# Designing a minibinder for a Streptomyces acyl carrier protein

The target is an acyl carrier protein from Streptomyces, or possibly one domain of it.

Target sequence: MTSHSDTRETLSRLWLNVLDGSAKEQVEDHERFFQCGGNSIGAIRLYMETEERLAVMIDSAEFLGTLAEGDFGDLVKLTNAAADAAASA

Starting binder sequence: SRWREKLAGMSLEEIAEYAEEAISEAESPIEAVVVLFDVLRVVRGGKLSFDEMMEELKEKFGFDPEKLEENGGPFEAYYRIRKVLRAILERSQ

Modelled complex:
């Protein structure tokens, strides 16, 4: 079972790890993955590690699309929805 | 997408069929590469990290996802991805 605060903390850690941002302690909601130096392989890593660590299933096109078109806050919302669905199953 | 749920309990032949379909439905070569990672993770029992999967693709299958479109357009990328898929499945028998 995954809380929304646990989701945000986990996503923030994975995001920073992919972007080699170890000096920063958390991600702000307005940050955009590719503007922060992300690339396609990093996006796949983030996707797969998010599913693994949070034990959720997220449509890959939706996750990758959110990285391309949205910000960290949008990604947290998408992932929380997946975590809520997994908890209700 | 959600094809992972269907892979649990499937034979290698069934995985191959589903993965080929998923690659054909991919909207980009990167989405097709996700299929390779999902198949590799399943055939290795879910025990590989992302870095270990990257290393295996490079070292065992001669495929570097970071260089996906360096040597051709999208058609060449899909061709290479399908070849790697088949190689992964052949080595898993």
């Amino acid at each position: 079972m995954t809380s929304h605060s646990d989701t945000r903390e986990t996503l923030s850690r994975l995001w920073l790890n992919v972007l080699d941002g170890s000096a920063k302690e958390q991600v702000e909601d307005h940050e955009r993955f590719f503007q922060c130096g992300g690339n396609s392989i990093g996006a796949i890593r983030l996707y797969m590690e998010t599913e693994e660590r949070l034990a959720v299933m997220i449509d890959s096109a939706e996750f990758l699309g959110t990285l391309a078109e949205g910000d960290f806050g949008d990604l947290v919302k998408l992932t929380n929805a997946a975590a809520d669905a997994a908890a209700s199953a | 997408s959600r094809w992972r749920e269907k892979l649990a309990g499937m034979s290698l032949e069934e995985i191959a069929e589903y993965a080929e379909e998923a690659i054909s439905e991919a909207e980009s070569p990167i989405e097709a590469v996700v299929v390779l990672f999902d198949v590799l993770r399943v055939v290795r029992g879910g025990k590989l990290s992302f870095d270990e999967m990257m290393e295996e693709l490079k070292e065992k299958f001669g495929f570097d996802p970071e260089k996906l479109e360096e040597n051709g357009g999208p058609f060449e990328a899909y061709y290479r991805i399908r070849k790697v898929l088949r190689a992964i499945l052949e080595r898993s028998q």

Every structure and binding outcome here is a computer prediction, not a laboratory measurement.

## Around target Y47 and I41

The starting binder is the first template, the design against which a candidate is judged. Would replacing it with the R4N candidate, altered in binder helix 1, improve predicted binding?

Prediction: No, it is a lateral change. Neither arginine nor the shorter, neutral asparagine holds a steady contact with the target in this design, so the swap has little to disturb. R4 stays.

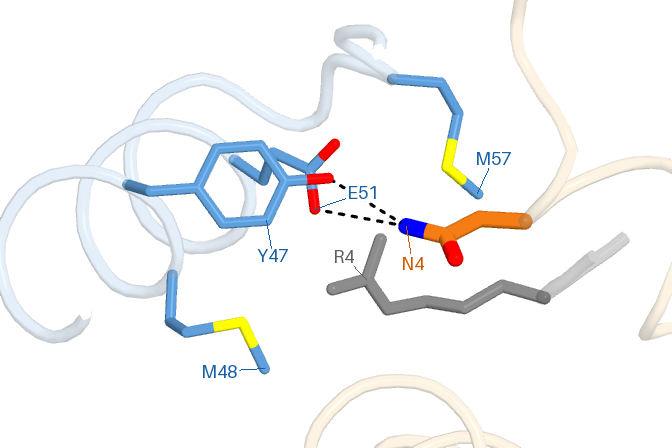
The R4N swap with target Y47, M48, E51 and M57, showing the old side chain in gray, the new one in orange and target residues in blue. Each close-up shows one of several predicted models, with close polar atoms joined by dashes; the discussion ignores those that don't recur across predictions.

Would you keep or drop V34I, in binder helix 3?

Prediction: Keep it; modelled binding improves. Valine packs only against target I44, whereas isoleucine, one carbon larger, also reaches Y47 and L64. Binder E31 gains a hydrogen bond to target S60 as well. The extra carbon probably fills space among the three large target side chains and buries more nonpolar surface. This candidate becomes the template.

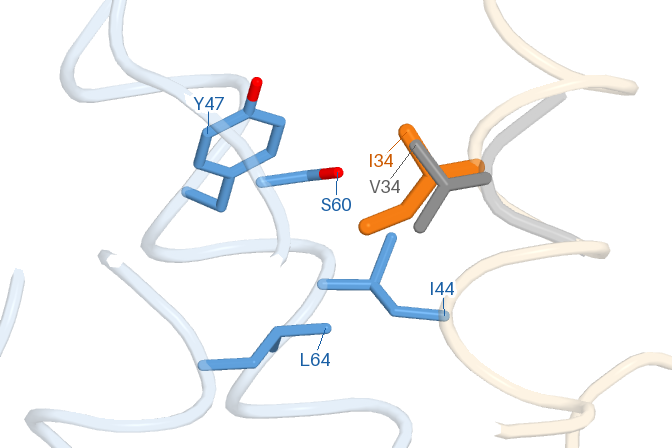
The V34I swap with target I44, Y47, S60 and L64.

True or false: E66Q, in a binder loop, would boost predicted affinity.

Prediction: False; computed affinity stays level. Glutamine rests on target I41 just as glutamate does, suggesting that this contact needs no charge. Binder E5 loses its contact with target M57, and binder M53 its contact with target M48, at no evident net cost. The template keeps E66.

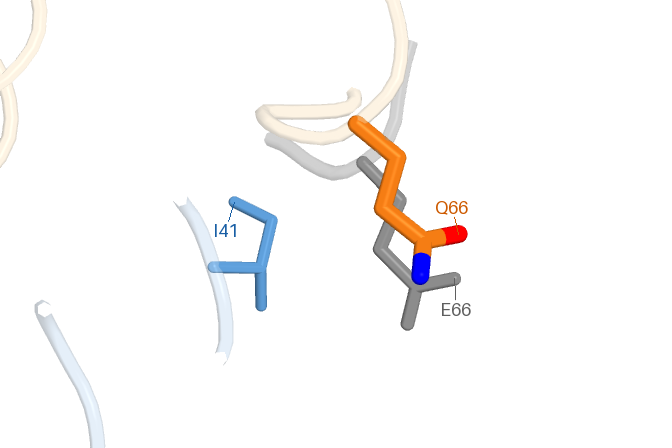
The E66Q swap with target I41.

## The target helix bearing I44 and M48

Would exchanging the template for the F50G candidate, altered in binder helix 4, give a better predicted binder?

Prediction: No, it is a major setback. The phenylalanine lies against target I41, I44, R45 and M48, spanning about two helical turns. With glycine, the binder has no reliably predicted position on the target. Removing the ring likely empties the middle of the interface, and glycine may also loosen the binder's helix. F50 stays.

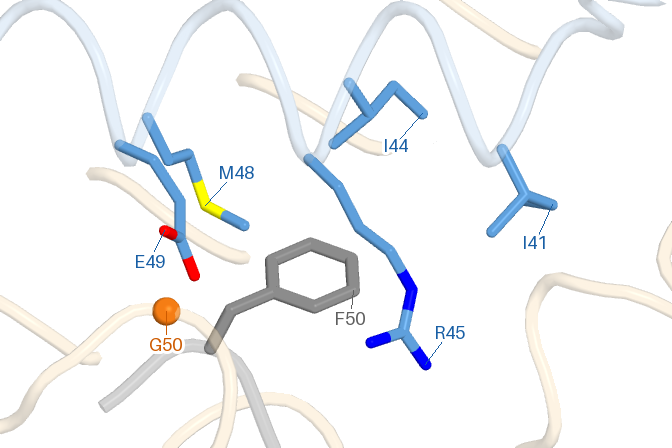
The F50G swap with target I41, I44, R45, M48 and E49.

Is I30L, in binder helix 3, a swap to keep or to drop?

Prediction: Either way; modelled binding hardly shifts. Leucine preserves isoleucine's contacts with target S40 and I44 and adds L64, while binder M54 picks up a contact with target I41. Touching more residues does not by itself make a better fit. The template retains I30.

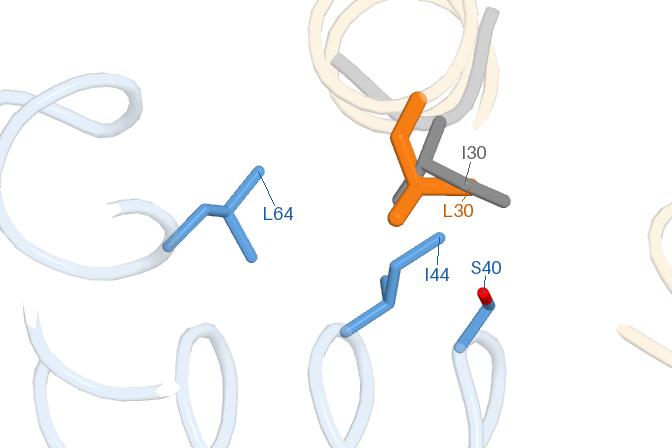
The I30L swap with target S40, I44 and L64.

True or false: F50D, in binder helix 4, would raise predicted affinity.

Prediction: False; computed affinity falls sharply, and no convincing bound arrangement emerges. Aspartate could in principle pair with target R45, but it cannot replace the ring's packing against I41, I44 and M48. Stripping water from a charge beside those nonpolar residues is probably costly too. The swap is discarded.

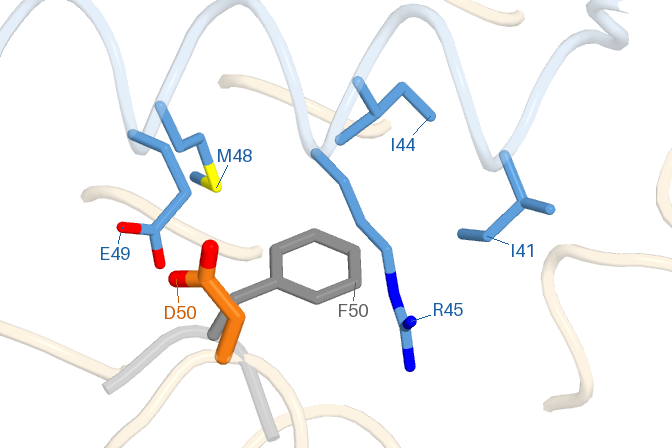
The F50D swap with target I41, I44, R45, M48 and E49.

Would the K47H candidate, altered in the binder loop before helix 4, improve on the template's predicted binding?

Prediction: No, it is a sideways move. Neither lysine nor histidine engages the target consistently. Elsewhere, binder M54 gains a contact with target I41 while binder M53 loses one with target M48. The position seems peripheral, and K47 stays.

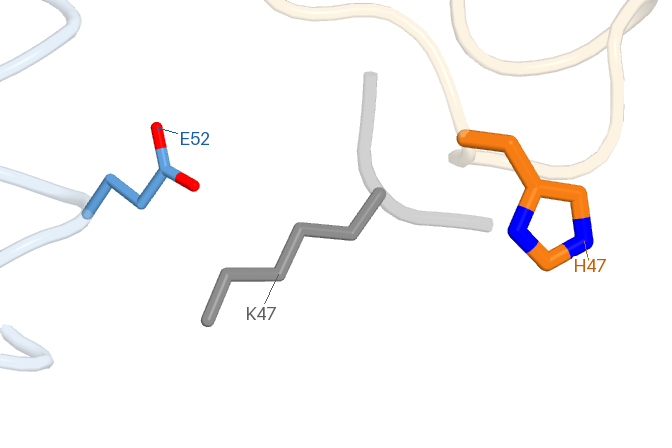
The K47H swap with target E52.

## Binder helices 3 and 4

Would you keep or drop E31Q, near the start of binder helix 3?

Prediction: Either way; modelled binding is about the same. Glutamate hydrogen-bonds to target S60 and packs against A61, and glutamine keeps only the A61 contact. Neither the charge nor that hydrogen bond appears essential, perhaps because water can satisfy these polar groups nearly as well. E31 remains in the template.

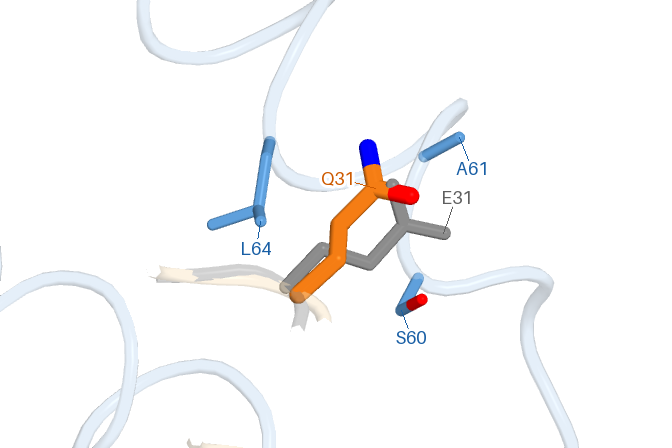
The E31Q swap with target S60, A61 and L64.

True or false: I30A, in binder helix 3, would increase predicted affinity.

Prediction: True; computed affinity goes up. Alanine gives up isoleucine's contact with target S40 but still touches I44. Meanwhile binder E31 gains packing against target S60, and binder M54 against target I41. The M54 contact also appears in candidates that make no headway, so it is unlikely to be the whole explanation.

Since the equally bulky leucine performs like isoleucine, a plausible reading is that a small side chain lets the helix settle more comfortably against the target. Alanine also favors helical structure. The template now carries I30A and V34I.

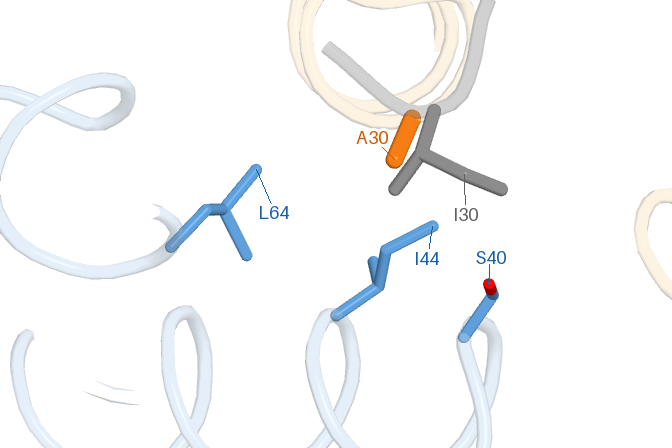
The I30A swap with target S40, I44 and L64.

Would trading this template for the F50N candidate, altered in binder helix 4, improve predicted binding?

Prediction: No, it is a setback. Of the ring's target partners I41, I44, R45 and M48, asparagine keeps only M48, and forms hydrogen bonds to target E49 and E52 instead. Binder M54 now touches target R45, and binder E69 hydrogen-bonds to target S40. However, binder E31 loses its hold on target S60, and binder R4 loses a hydrogen bond that it makes to target Y47 in the current template.

The new polar contacts apparently cannot make up for the missing nonpolar surface. The predicted loss is milder than with glycine or aspartate, though those are judged against an earlier template. F50 stays.

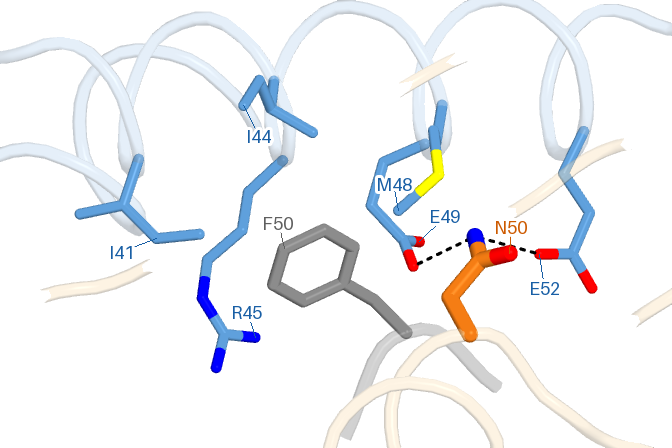
The F50N swap with target I41, I44, R45, M48, E49 and E52.

With A30 in place, would you keep or drop I34V, which restores the original residue in binder helix 3?

Prediction: Drop it; modelled binding suffers. Valine touches target I44 and Y47 but no longer reaches L64, and binder E31 loses both its hydrogen bond and its packing with target S60. Isoleucine thus beats valine whether binder position 30 is large or small, which supports the idea that its extra carbon fills useful space.

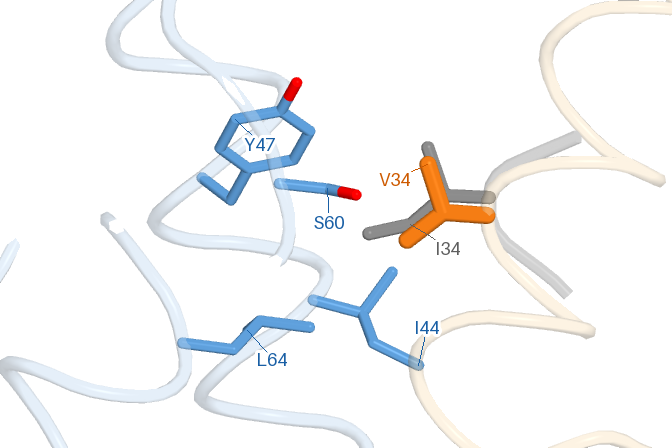
The I34V swap with target I44, Y47, S60 and L64.

True or false: V33L, in binder helix 3, would strengthen predicted binding.

Prediction: False; computed affinity holds steady. Both side chains pack against target I44 alone, so the added bulk finds no new partner. Binder E31 loses its contacts with target S60 here too, without an overall penalty. That suggests the cost of I34V lies mainly in the packing of position 34 itself. V33 stays.

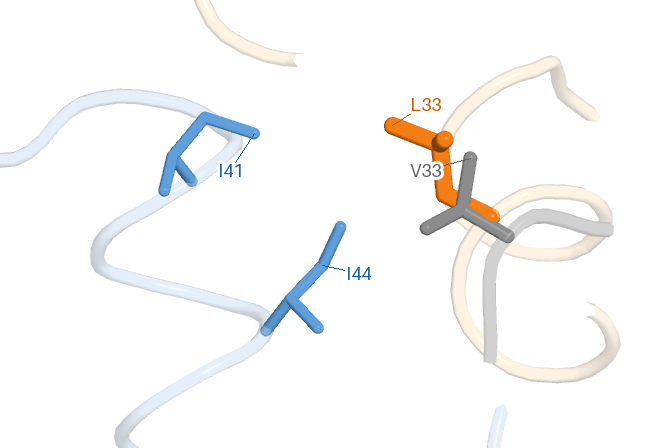
The V33L swap with target I41 and I44.

## The loop after helix 4 and the flanks of the interface

Would the E69D candidate, altered in a binder loop, be a better predicted binder than the template?

Prediction: No, it is a lateral change. Glutamate has no lasting target contact, while the shorter aspartate hydrogen-bonds to target S40. A bond on a loop at the rim may gain little over the bonds both groups already make with water. The template keeps E69.

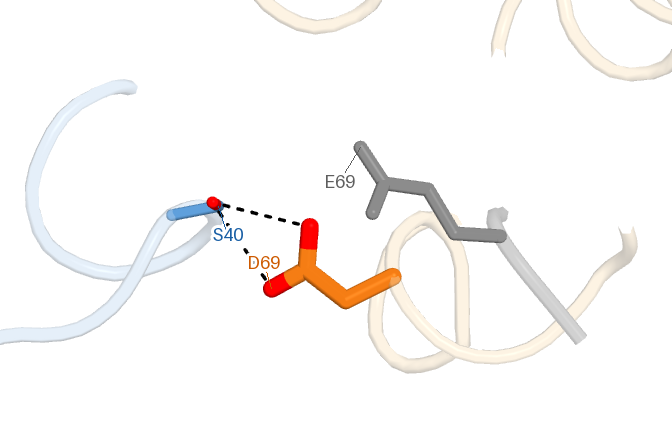
The E69D swap with target S40.

Would you keep or drop L68I, in the same binder loop?

Prediction: Either way; modelled binding does not shift. Neither residue makes steady contact with the target, and the swap moves a branch point while preserving size and nonpolar character. L68 stays.

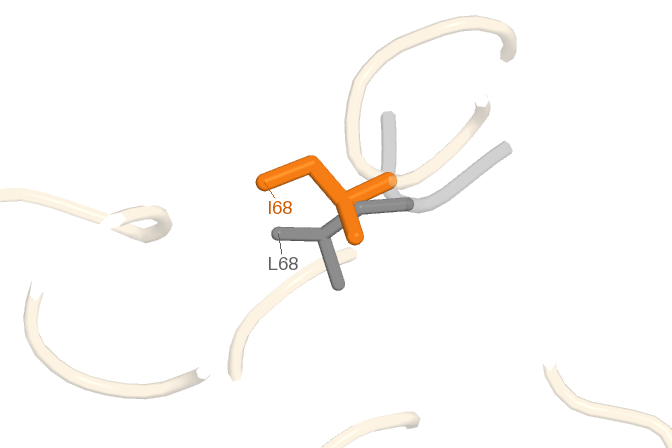
The L68I swap, with no target residue near enough to be drawn.

True or false: F37Y, in binder helix 3, would boost predicted affinity.

Prediction: False; computed affinity goes down. Tyrosine packs against target I44 and M48 just as phenylalanine does, and binder P65 even gains a contact with target I41, so the contacts do not explain the decline. One possibility is that the added hydroxyl sits in nonpolar surroundings without a hydrogen-bond partner. The template retains F37.

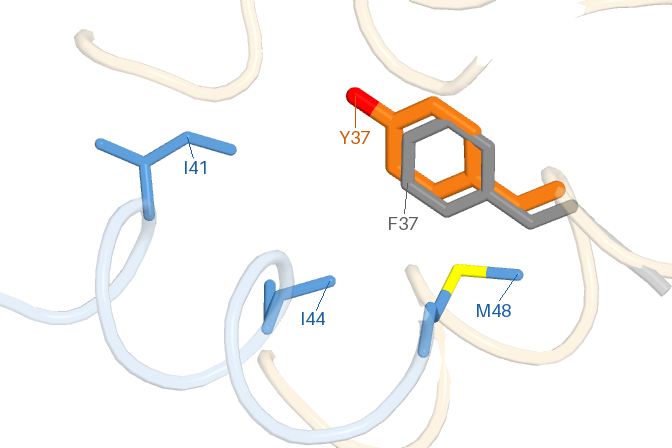
The F37Y swap with target I41, I44 and M48.

Would replacing the template with the E31P candidate, altered near the start of binder helix 3, improve predicted binding?

Prediction: No, it is a step backward. Glutamate hydrogen-bonds to target S60 and packs against S60 and A61, while proline touches only L64. Because glutamine is tolerated without the hydrogen bond, the likelier causes are the lost A61 contact or the constraint that proline's ring places on the backbone. E31 stays.

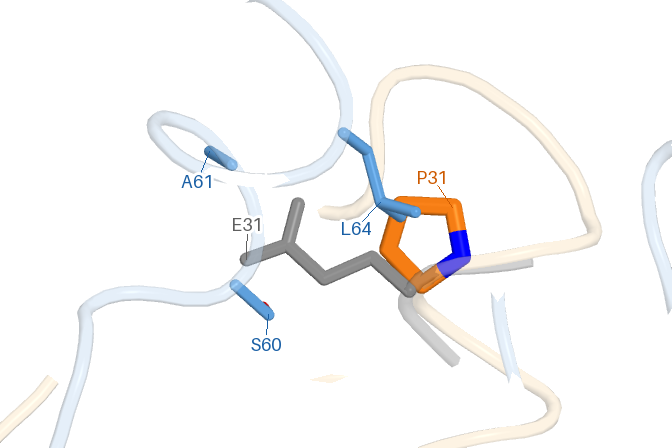
The E31P swap with target S60, A61 and L64.

Is P65L, in the binder loop after helix 4, one to keep or to drop?

Prediction: Either way; modelled binding is much the same. Proline only grazes target I41, whereas leucine packs against it. At the same time, binder R4 loses its hydrogen bond to target Y47 and binder F37 its contact with target I44. The gain and losses may cancel, and P65 remains.

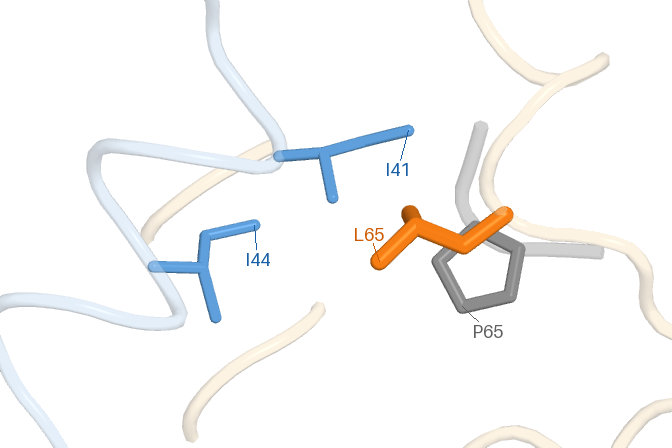
The P65L swap with target I41 and I44.

True or false: W3K, in binder helix 1, would raise predicted affinity.

Prediction: True; computed affinity rises. Neither tryptophan nor lysine makes a steady target contact, but neighboring binder R4 gains packing against target Y47. Replacing a bulky aromatic residue with a flexible, water-friendly one may let this end of the helix position R4 better. The effect appears indirect, and its cause is uncertain. W3K joins the template.

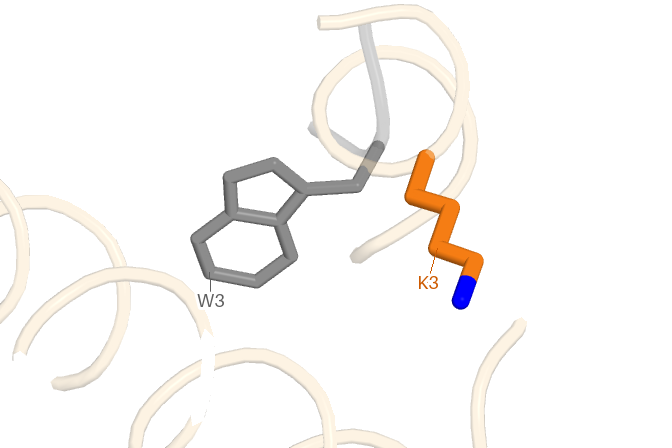
The W3K swap, with no target residue close enough to be shown.

## The resulting complex

The best design overall combines W3K, I30A and V34I. It is predicted to bind far better than the starting binder, and its interface is modelled with confidence.

Final binder sequence: SRKREKLAGMSLEEIAEYAEEAISEAESPAEAVIVLFDVLRVVRGGKLSFDEMMEELKEKFGFDPEKLEENGGPFEAYYRIRKVLRAILERSQ

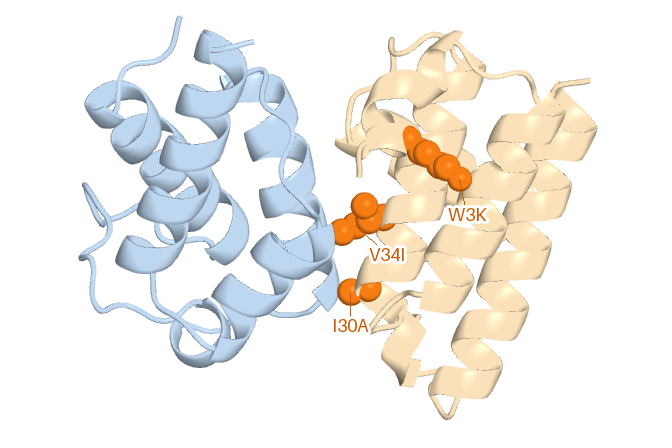
The whole final complex, with the target in pale blue, the binder in pale orange and the side chains that differ from the start as orange spheres.

## What this target wants from a binder

The predictions favor close nonpolar packing over target I41, I44, Y47, M48 and L64, centered on I44. Binder position 50 does best with phenylalanine, whose ring covers target I41, I44, R45 and M48. Position 34 prefers isoleucine to valine, probably for its reach to target L64, and position 37 prefers phenylalanine to tyrosine. Position 30 favors small alanine over bulkier residues, while position 33 accepts valine or leucine.

Around this core, binder E31 meets target S60 and A61, where glutamine serves about as well. Binder R4 hydrogen-bonds to target Y47, packs against Y47 and M57, and forms a salt bridge with E51, although its replacement is tested only before those contacts form. Beside it, lysine is favored over tryptophan at position 3. Binder D51 pairs with target R45, E5 rests on target M57, and M54 and E66 touch target I41. Of these four, only E66 is varied, with little predicted effect.

The predictions argue against glycine, aspartate or asparagine at binder position 50, a hydroxyl on the ring at 37, a shorter side chain at 34 and proline at 31. They show little reward for the loop swaps tried, even those that add a contact. What they favor most is a nonpolar core with each side chain sized to its space.